# Tuning a minibinder against YusO

The surface this binder covers on YusO, a putative bacterial HTH-type transcriptional regulator, is mostly helical. Methionines, leucines and phenylalanines make it greasy, with lysines, arginines and glutamates scattered among them.

The target sequence: MDENKSIVIMREMKIILCSLKKNMKNSFNNFNLTAPQGMLIEMLRRYGEMKISDLSKRMGLSNSTVSGIVDRLEKQGLIKRTRSDDDRRVVYVNVTDKFKNGFQENFKKVEQEFEDIMSKASPEEIDSILNGLNILKKLFSKNE

The starting design, a 63-residue minibinder: SLRSTLKFYVKLASKFVDPGDPDAQRTLKYVEEAANPPDFVDDDSEEGRETLDGLLYNLLLLI

Predicted starting complex, target first:
Amino acid sequence: MDENKSIVIMREMKIILCSLKKNMKNSFNNFNLTAPQGMLIEMLRRYGEMKISDLSKRMGLSNSTVSGIVDRLEKQGLIKRTRSDDDRRVVYVNVTDKFKNGFQENFKKVEQEFEDIMSKASPEEIDSILNGLNILKKLFSKNE
Amino acid sequence: SLRSTLKFYVKLASKFVDPGDPDAQRTLKYVEEAANPPDFVDDDSEEGRETLDGLLYNLLLLI
């Protein structure tokens, strides 16, 4: 055996992950989010409308940093600001319908493309892939 | 399950991100915490699938 199979497996996993990322990025090219932007949006998706001060606490970032992220996402039409009628010092943010609809549609495209790729495989090949992934998941859980 | 799959992705992503990147580490920590009770929806509902999709998207931004 001329090649260390552990190294080959690591290389193949990285190649596959990079390919998946590229396909995801192509399907989401209308958003093109950075990591902090994605995290802020994910918090809004989970918790709903939030104050900027609450986002700052949850993200571990300053109010000014969060406000900058909010500014950029608002310019893209992905989130919106609303001031409280009762206390205009309080600013709430939430995702827009543009984001919700676009995110769903983009993920459907990713799933359809993946299904098209997988449809070229035989049922036996699919079972082999699933078995290999299950073995990998078990090995990673042993290193707890 | 959705939770076990997400935990696998977190461990995998942690192998390929810069441990000194504070944005990456915050995201990894958030996704790991979201994969554990009490906040995670642990069924095959549309809500559970949407939660997985959002968390997976955030992990892929790091890689």

The binder's first helix lies against target L17 and F140, its second against P36 and M39, and its third against M24, F103 and F107. Every structure and binding outcome here is computed, and none is measured. Each design adds substitutions to the best so far, the incumbent, and is compared with it.

1. Computationally, the binder carrying R49K binds comparably to the incumbent. Neither arginine nor lysine keeps a steady contact with the target from this helix 3 position, and the charge is the same, so the interface has little to respond to. The starting design stays.

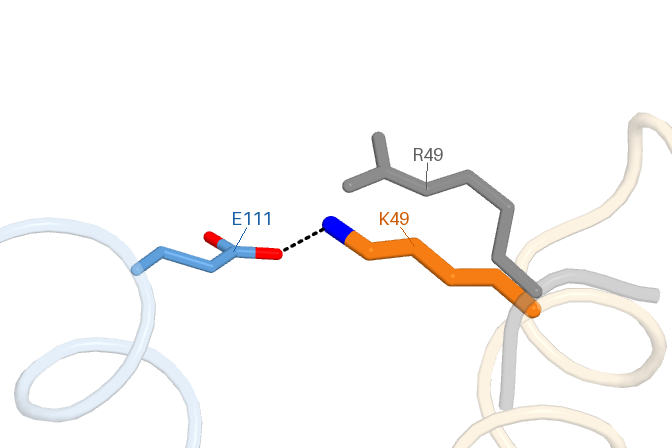
R49K near target E111, with the old side chain in gray, the new one in orange and the target in blue. Only one of the repeated predictions is pictured each time, with dashes for its possible hydrogen bonds; the discussion ignores those that don't recur across predictions.

2. For D53R, the predicted binding call is an improvement. In helix 3, the aspartate rests against target F107 but holds its negative charge close to target E111. Arginine keeps the F107 contact and forms a salt bridge with E111, and turning repulsion into attraction probably explains the gain. Among other shifts, binder E50 pairs with target R45, while binder D39 loses its bridge to target R46. D53R is carried forward.

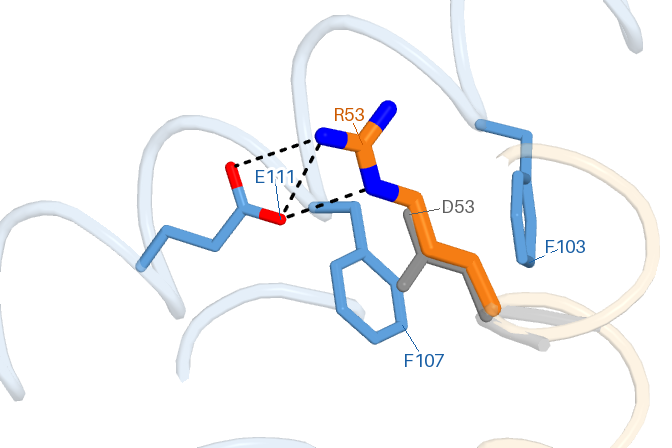
D53R with target F103, F107 and E111.

3. Introduced into this binder, A34V is a predicted improvement. The helix 2 alanine only grazes target R46, whereas valine settles against it. Arginine has a hydrocarbon stem beneath its charged tip, which plausibly suits the larger nonpolar side chain. Binder Y30 also reaches R46, and binder T5 gains a hydrogen bond to target K137. A34V joins the incumbent.

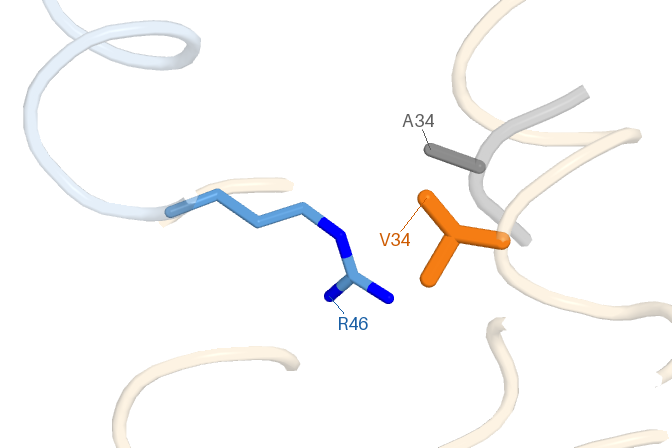
A34V beside target R46.

4. The binder carrying R26Y is computed to bind far less favorably than the incumbent. From helix 2, the arginine lies against target M39, M59 and L61 and hydrogen bonds to the M59 backbone. A rigid ring may be unable to reproduce that arrangement, but the tyrosine design cannot be placed reliably on the target, so its contacts are unknown. R26 stays.

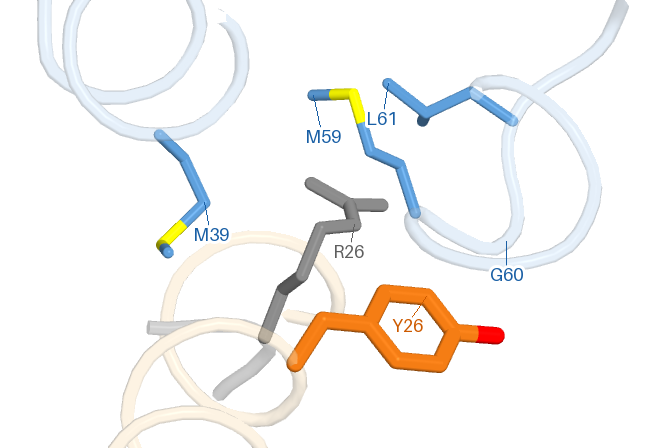
R26Y with target M39, M59, G60 and L61.

5. For Y30D/G54R/L60D, the prediction is sharply weakened binding. Y30 in helix 2 had covered target M39, E42, M43 and R46, with a hydrogen bond to E42. In helix 3, G54 had skimmed target E42, R45 and F103, and L60 had leaned on target M24. No dependable model of the new complex emerges. Putting aspartates against methionines is a likely cost, though the three effects cannot be separated. None is kept.

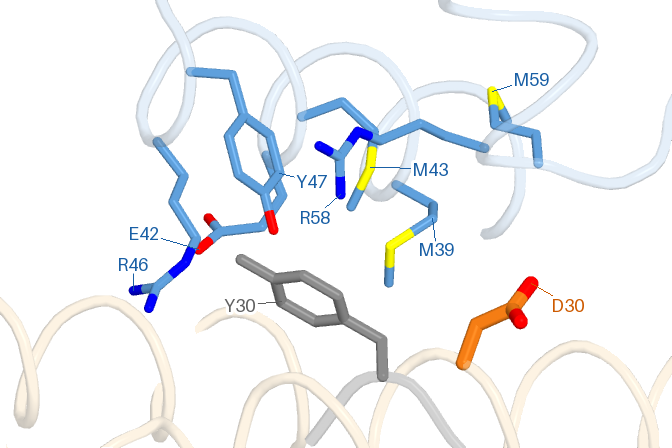
Y30D, laid onto the earlier design's pose, with target residues including M39, E42, M43 and R46.

6. In this binder, P37A is an improvement in modelled binding. The loop proline has no lasting target contact, and alanine just brushes target R46, which hardly explains the gain. Removing proline's backbone constraint may let the neighbors settle: binder D39 regains its salt bridge to R46, and binder N58 hydrogen bonds to the backbone of target G38, although helix 2 gives up some packing. P37A is carried forward.

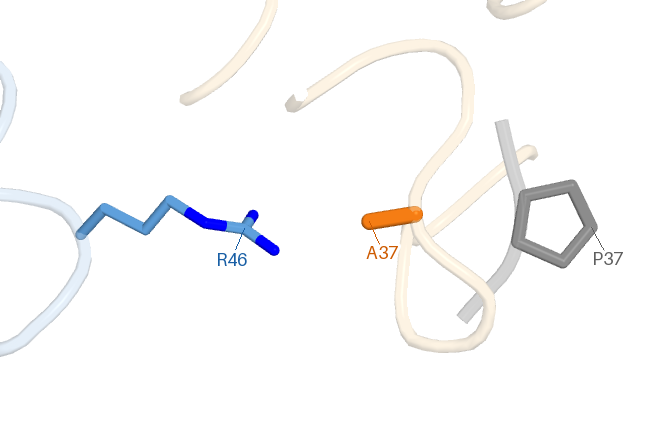
P37A beside target R46.

7. Computationally, the binder carrying Y9L/L55G/L62I binds more favorably than the incumbent. Position 9 in helix 1 has no steady target contact either way. In helix 3, glycine at 55 gives up leucine's contact with target E42, and position 62 still only grazes target K21 and A35. The new packing appears nearby, with binder L56 on target F107 and binder L60 on target L20 and K21. Helix 3 may sit better, but no single substitution can be credited. All three are kept.

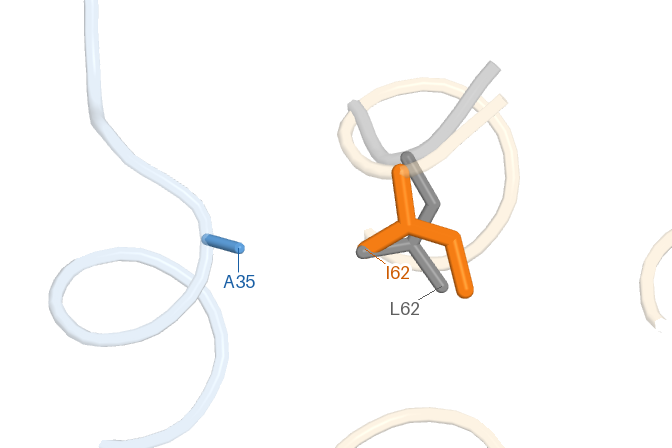
L62I beside target A35.

8. For R53K, the predicted binding call is unchanged. Like arginine, lysine lies along target F103 and F107 and forms a salt bridge with target E111. This suggests that the position favors a positive charge on a long stem, with either tip acceptable. The incumbent keeps R53.

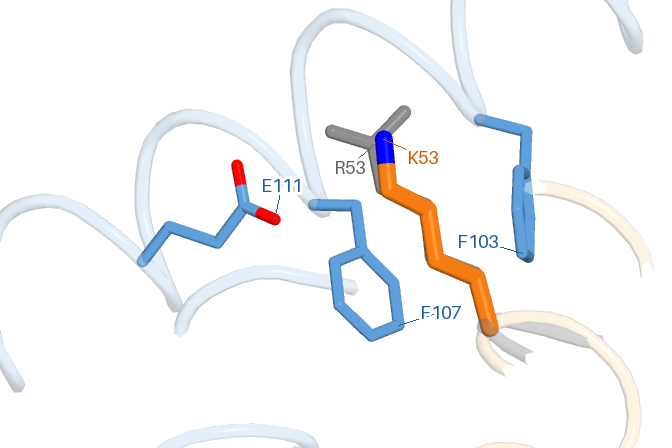
R53K with target F103, F107 and E111.

9. Introduced into helix 1, F16V is a neutral change for predicted binding. Phenylalanine spans target M10, M13, K14 and L17, while the smaller valine reaches only K14 and L17. The ring's reach to the methionines apparently adds little. F16 stays.

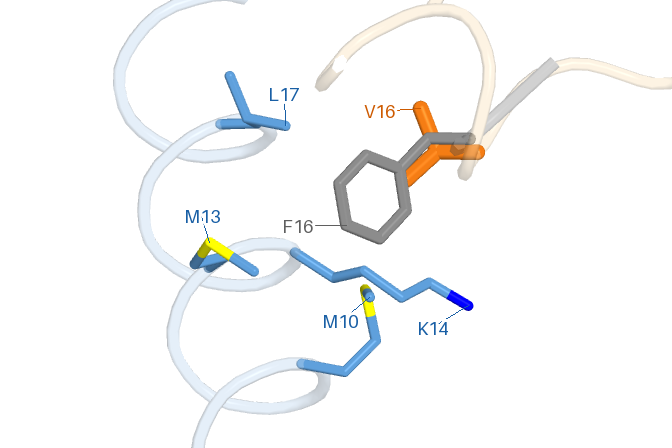
F16V with target M10, M13, K14 and L17.

10. The binder carrying L56Q is expected to bind about as well as the incumbent. Both side chains rest on target F107 from helix 3, so this contact seems to tolerate a polar tip. Binder F8 slips off target L136, and binder L60 off target L20, at no evident cost. L56 is retained.

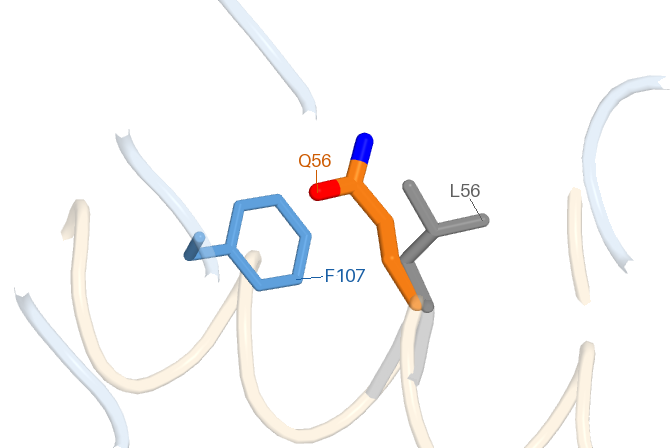
L56Q beside target F107.

11. With G54Y, computed binding is essentially unchanged. Glycine scarcely meets target E42 and F103, whereas tyrosine extends from helix 3 onto target E42, R45, F99 and F103. Binder Y30 meanwhile loses touch with target Y47. The contacts do not make clear why so much added packing brings no benefit. G54 stays.

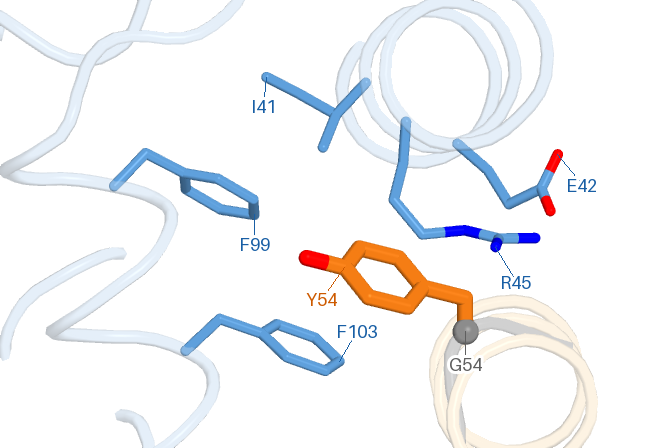
G54Y with target I41, E42, R45, F99 and F103.

12. Introduced into this binder, R26W is a predicted setback. The incumbent's arginine hydrogen bonds to the backbone of target M59 and rests on target L61. Tryptophan instead covers target M39, M43, R58 and M59 and bonds to the R58 backbone. Arginine's particular fit appears to be worth more than this broader coverage, and R26 stays.

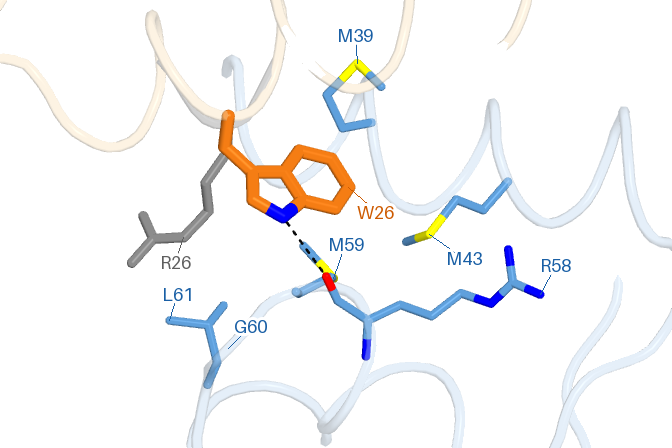
R26W with target M39, M43, R58, M59, G60 and L61.

13. Computationally, the binder carrying R26G binds less favorably than the incumbent. Glycine gives up the hydrogen bond to target M59 and the contact with target L61, leaving only a faint touch on target M39. Since removing the side chain and installing a ring both hurt, arginine's flexible reach and hydrogen-bonding tip probably matter. The incumbent stands.

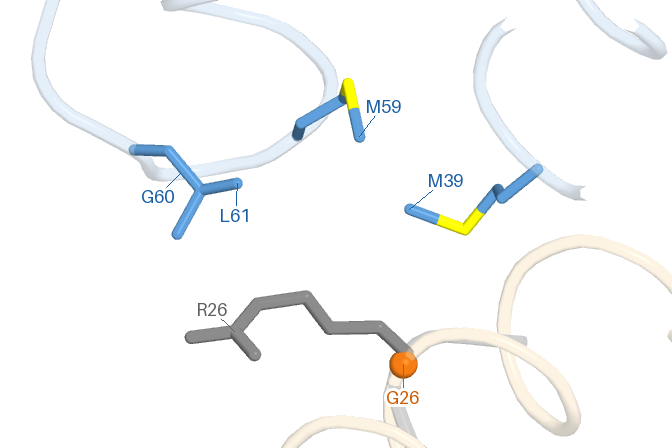
R26G with target M39, M59, G60 and L61.

14. For L12F, the predicted binding call is about the same. From helix 1, both residues sit against target M13 and L17, and phenylalanine also reaches target F140. Binder K11 gains a salt bridge to target E144, while contacts with target L136 and L20 disappear, so gains and losses may cancel. L12 stays.

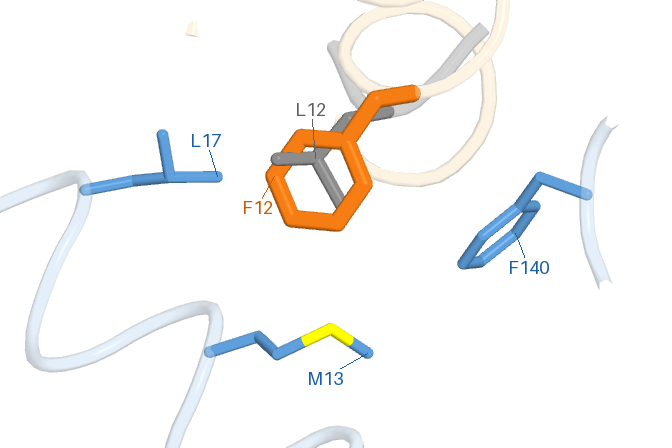
L12F with target M13, L17 and F140.

15. Introduced together into helix 3, R53F/L61E/I62W is a large setback for modelled binding. Phenylalanine adds target M24, F28 and V110 to arginine's packing but cannot form its salt bridge with target E111. Position 61 trades a backbone hydrogen bond to target K21 for a salt bridge with target K25 and contact with target A35. Tryptophan at 62 presses on A35, which isoleucine only skimmed. The lost polar links may be responsible, though no substitution is tested alone. All three are dropped.

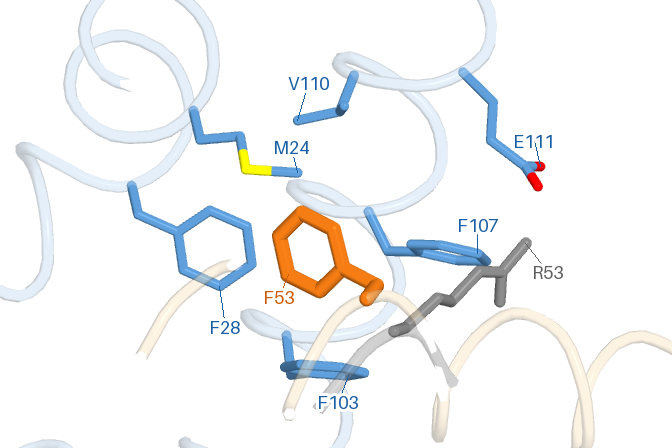
R53F with target M24, F28, F103, F107, V110 and E111.

16. The binder carrying F8W/T27Y/D39V is computed to bind far less favorably than the incumbent. In helix 1, F8 had nestled against target L136, K137 and F140, and tryptophan keeps only K137. In helix 2, tyrosine lies on target A35, P36 and M39, where threonine made only glancing contact. In the loop, valine removes the D39 salt bridge to target R46. Poorer fit, crowding and the lost charge pair could each contribute. The incumbent stands.

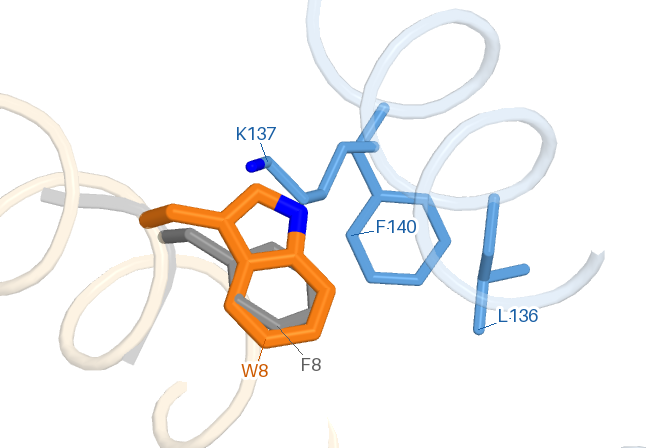
F8W with target L136, K137 and F140.

17. For T27R, the prediction is weakened binding. Threonine lightly touches target A35 and M39, whereas arginine hydrogen bonds to the A35 backbone and lies along M39. Its neighbors rearrange: binder D23 moves from target P36 to A35, and binder Y30 swaps packing against target E42 for a hydrogen bond. The longer side chain may disturb how helix 2 sits. T27 stays.

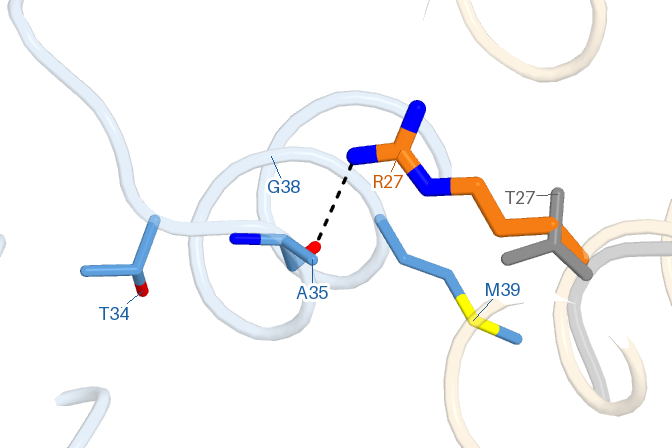
T27R with target T34, A35, G38 and M39.

The best overall is design 7, which carries Y9L/A34V/P37A/D53R/L55G/L62I. It is predicted to bind far better than the start, and its interface is modelled with confidence.

Its sequence: SLRSTLKFLVKLASKFVDPGDPDAQRTLKYVEEVANAPDFVDDDSEEGRETLRGGLYNLLLII

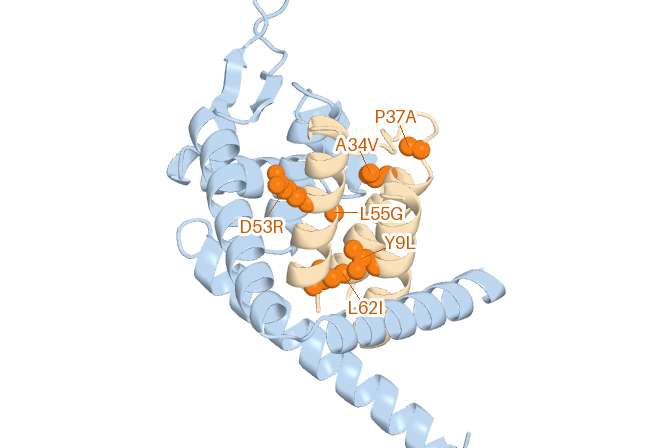
The final complex, with the target in pale blue, the binder in pale orange and the side chains that differ from the start as orange spheres.

What does YusO want from a binder? The predictions favor a long, positive side chain at binder position 53, arginine or lysine, lying across target F103 and F107 and pairing with E111. They favor arginine at 26, reaching the backbone of target M59, and valine over alanine at 34, against target R46. In the binder's loop, alanine is preferred to proline at 37, perhaps because it helps D39 pair with that same target arginine.

The modelled interface also rests on nonpolar and aromatic side chains: binder F8 against target F140, L12 against target M13 and L17, Y30 against target M39 and M43, and Y57 and L60 around target M24. Binder N58 adds hydrogen bonds to the target backbone. The case for these is less direct, since Y57 and N58 are never varied and F8, Y30 and L60 change only alongside other residues. Positions 12, 16, 54 and 56 each tolerate the alternative tried.

The predictions argue against a negative charge beside target E111, a ring or glycine at binder position 26, arginine at 27, and combinations that put charges into nonpolar contacts or strip away salt bridges. Extra contact alone is a poor guide: larger side chains at 12, 26, 27 and 54 all touch more of the target, and none improves predicted binding.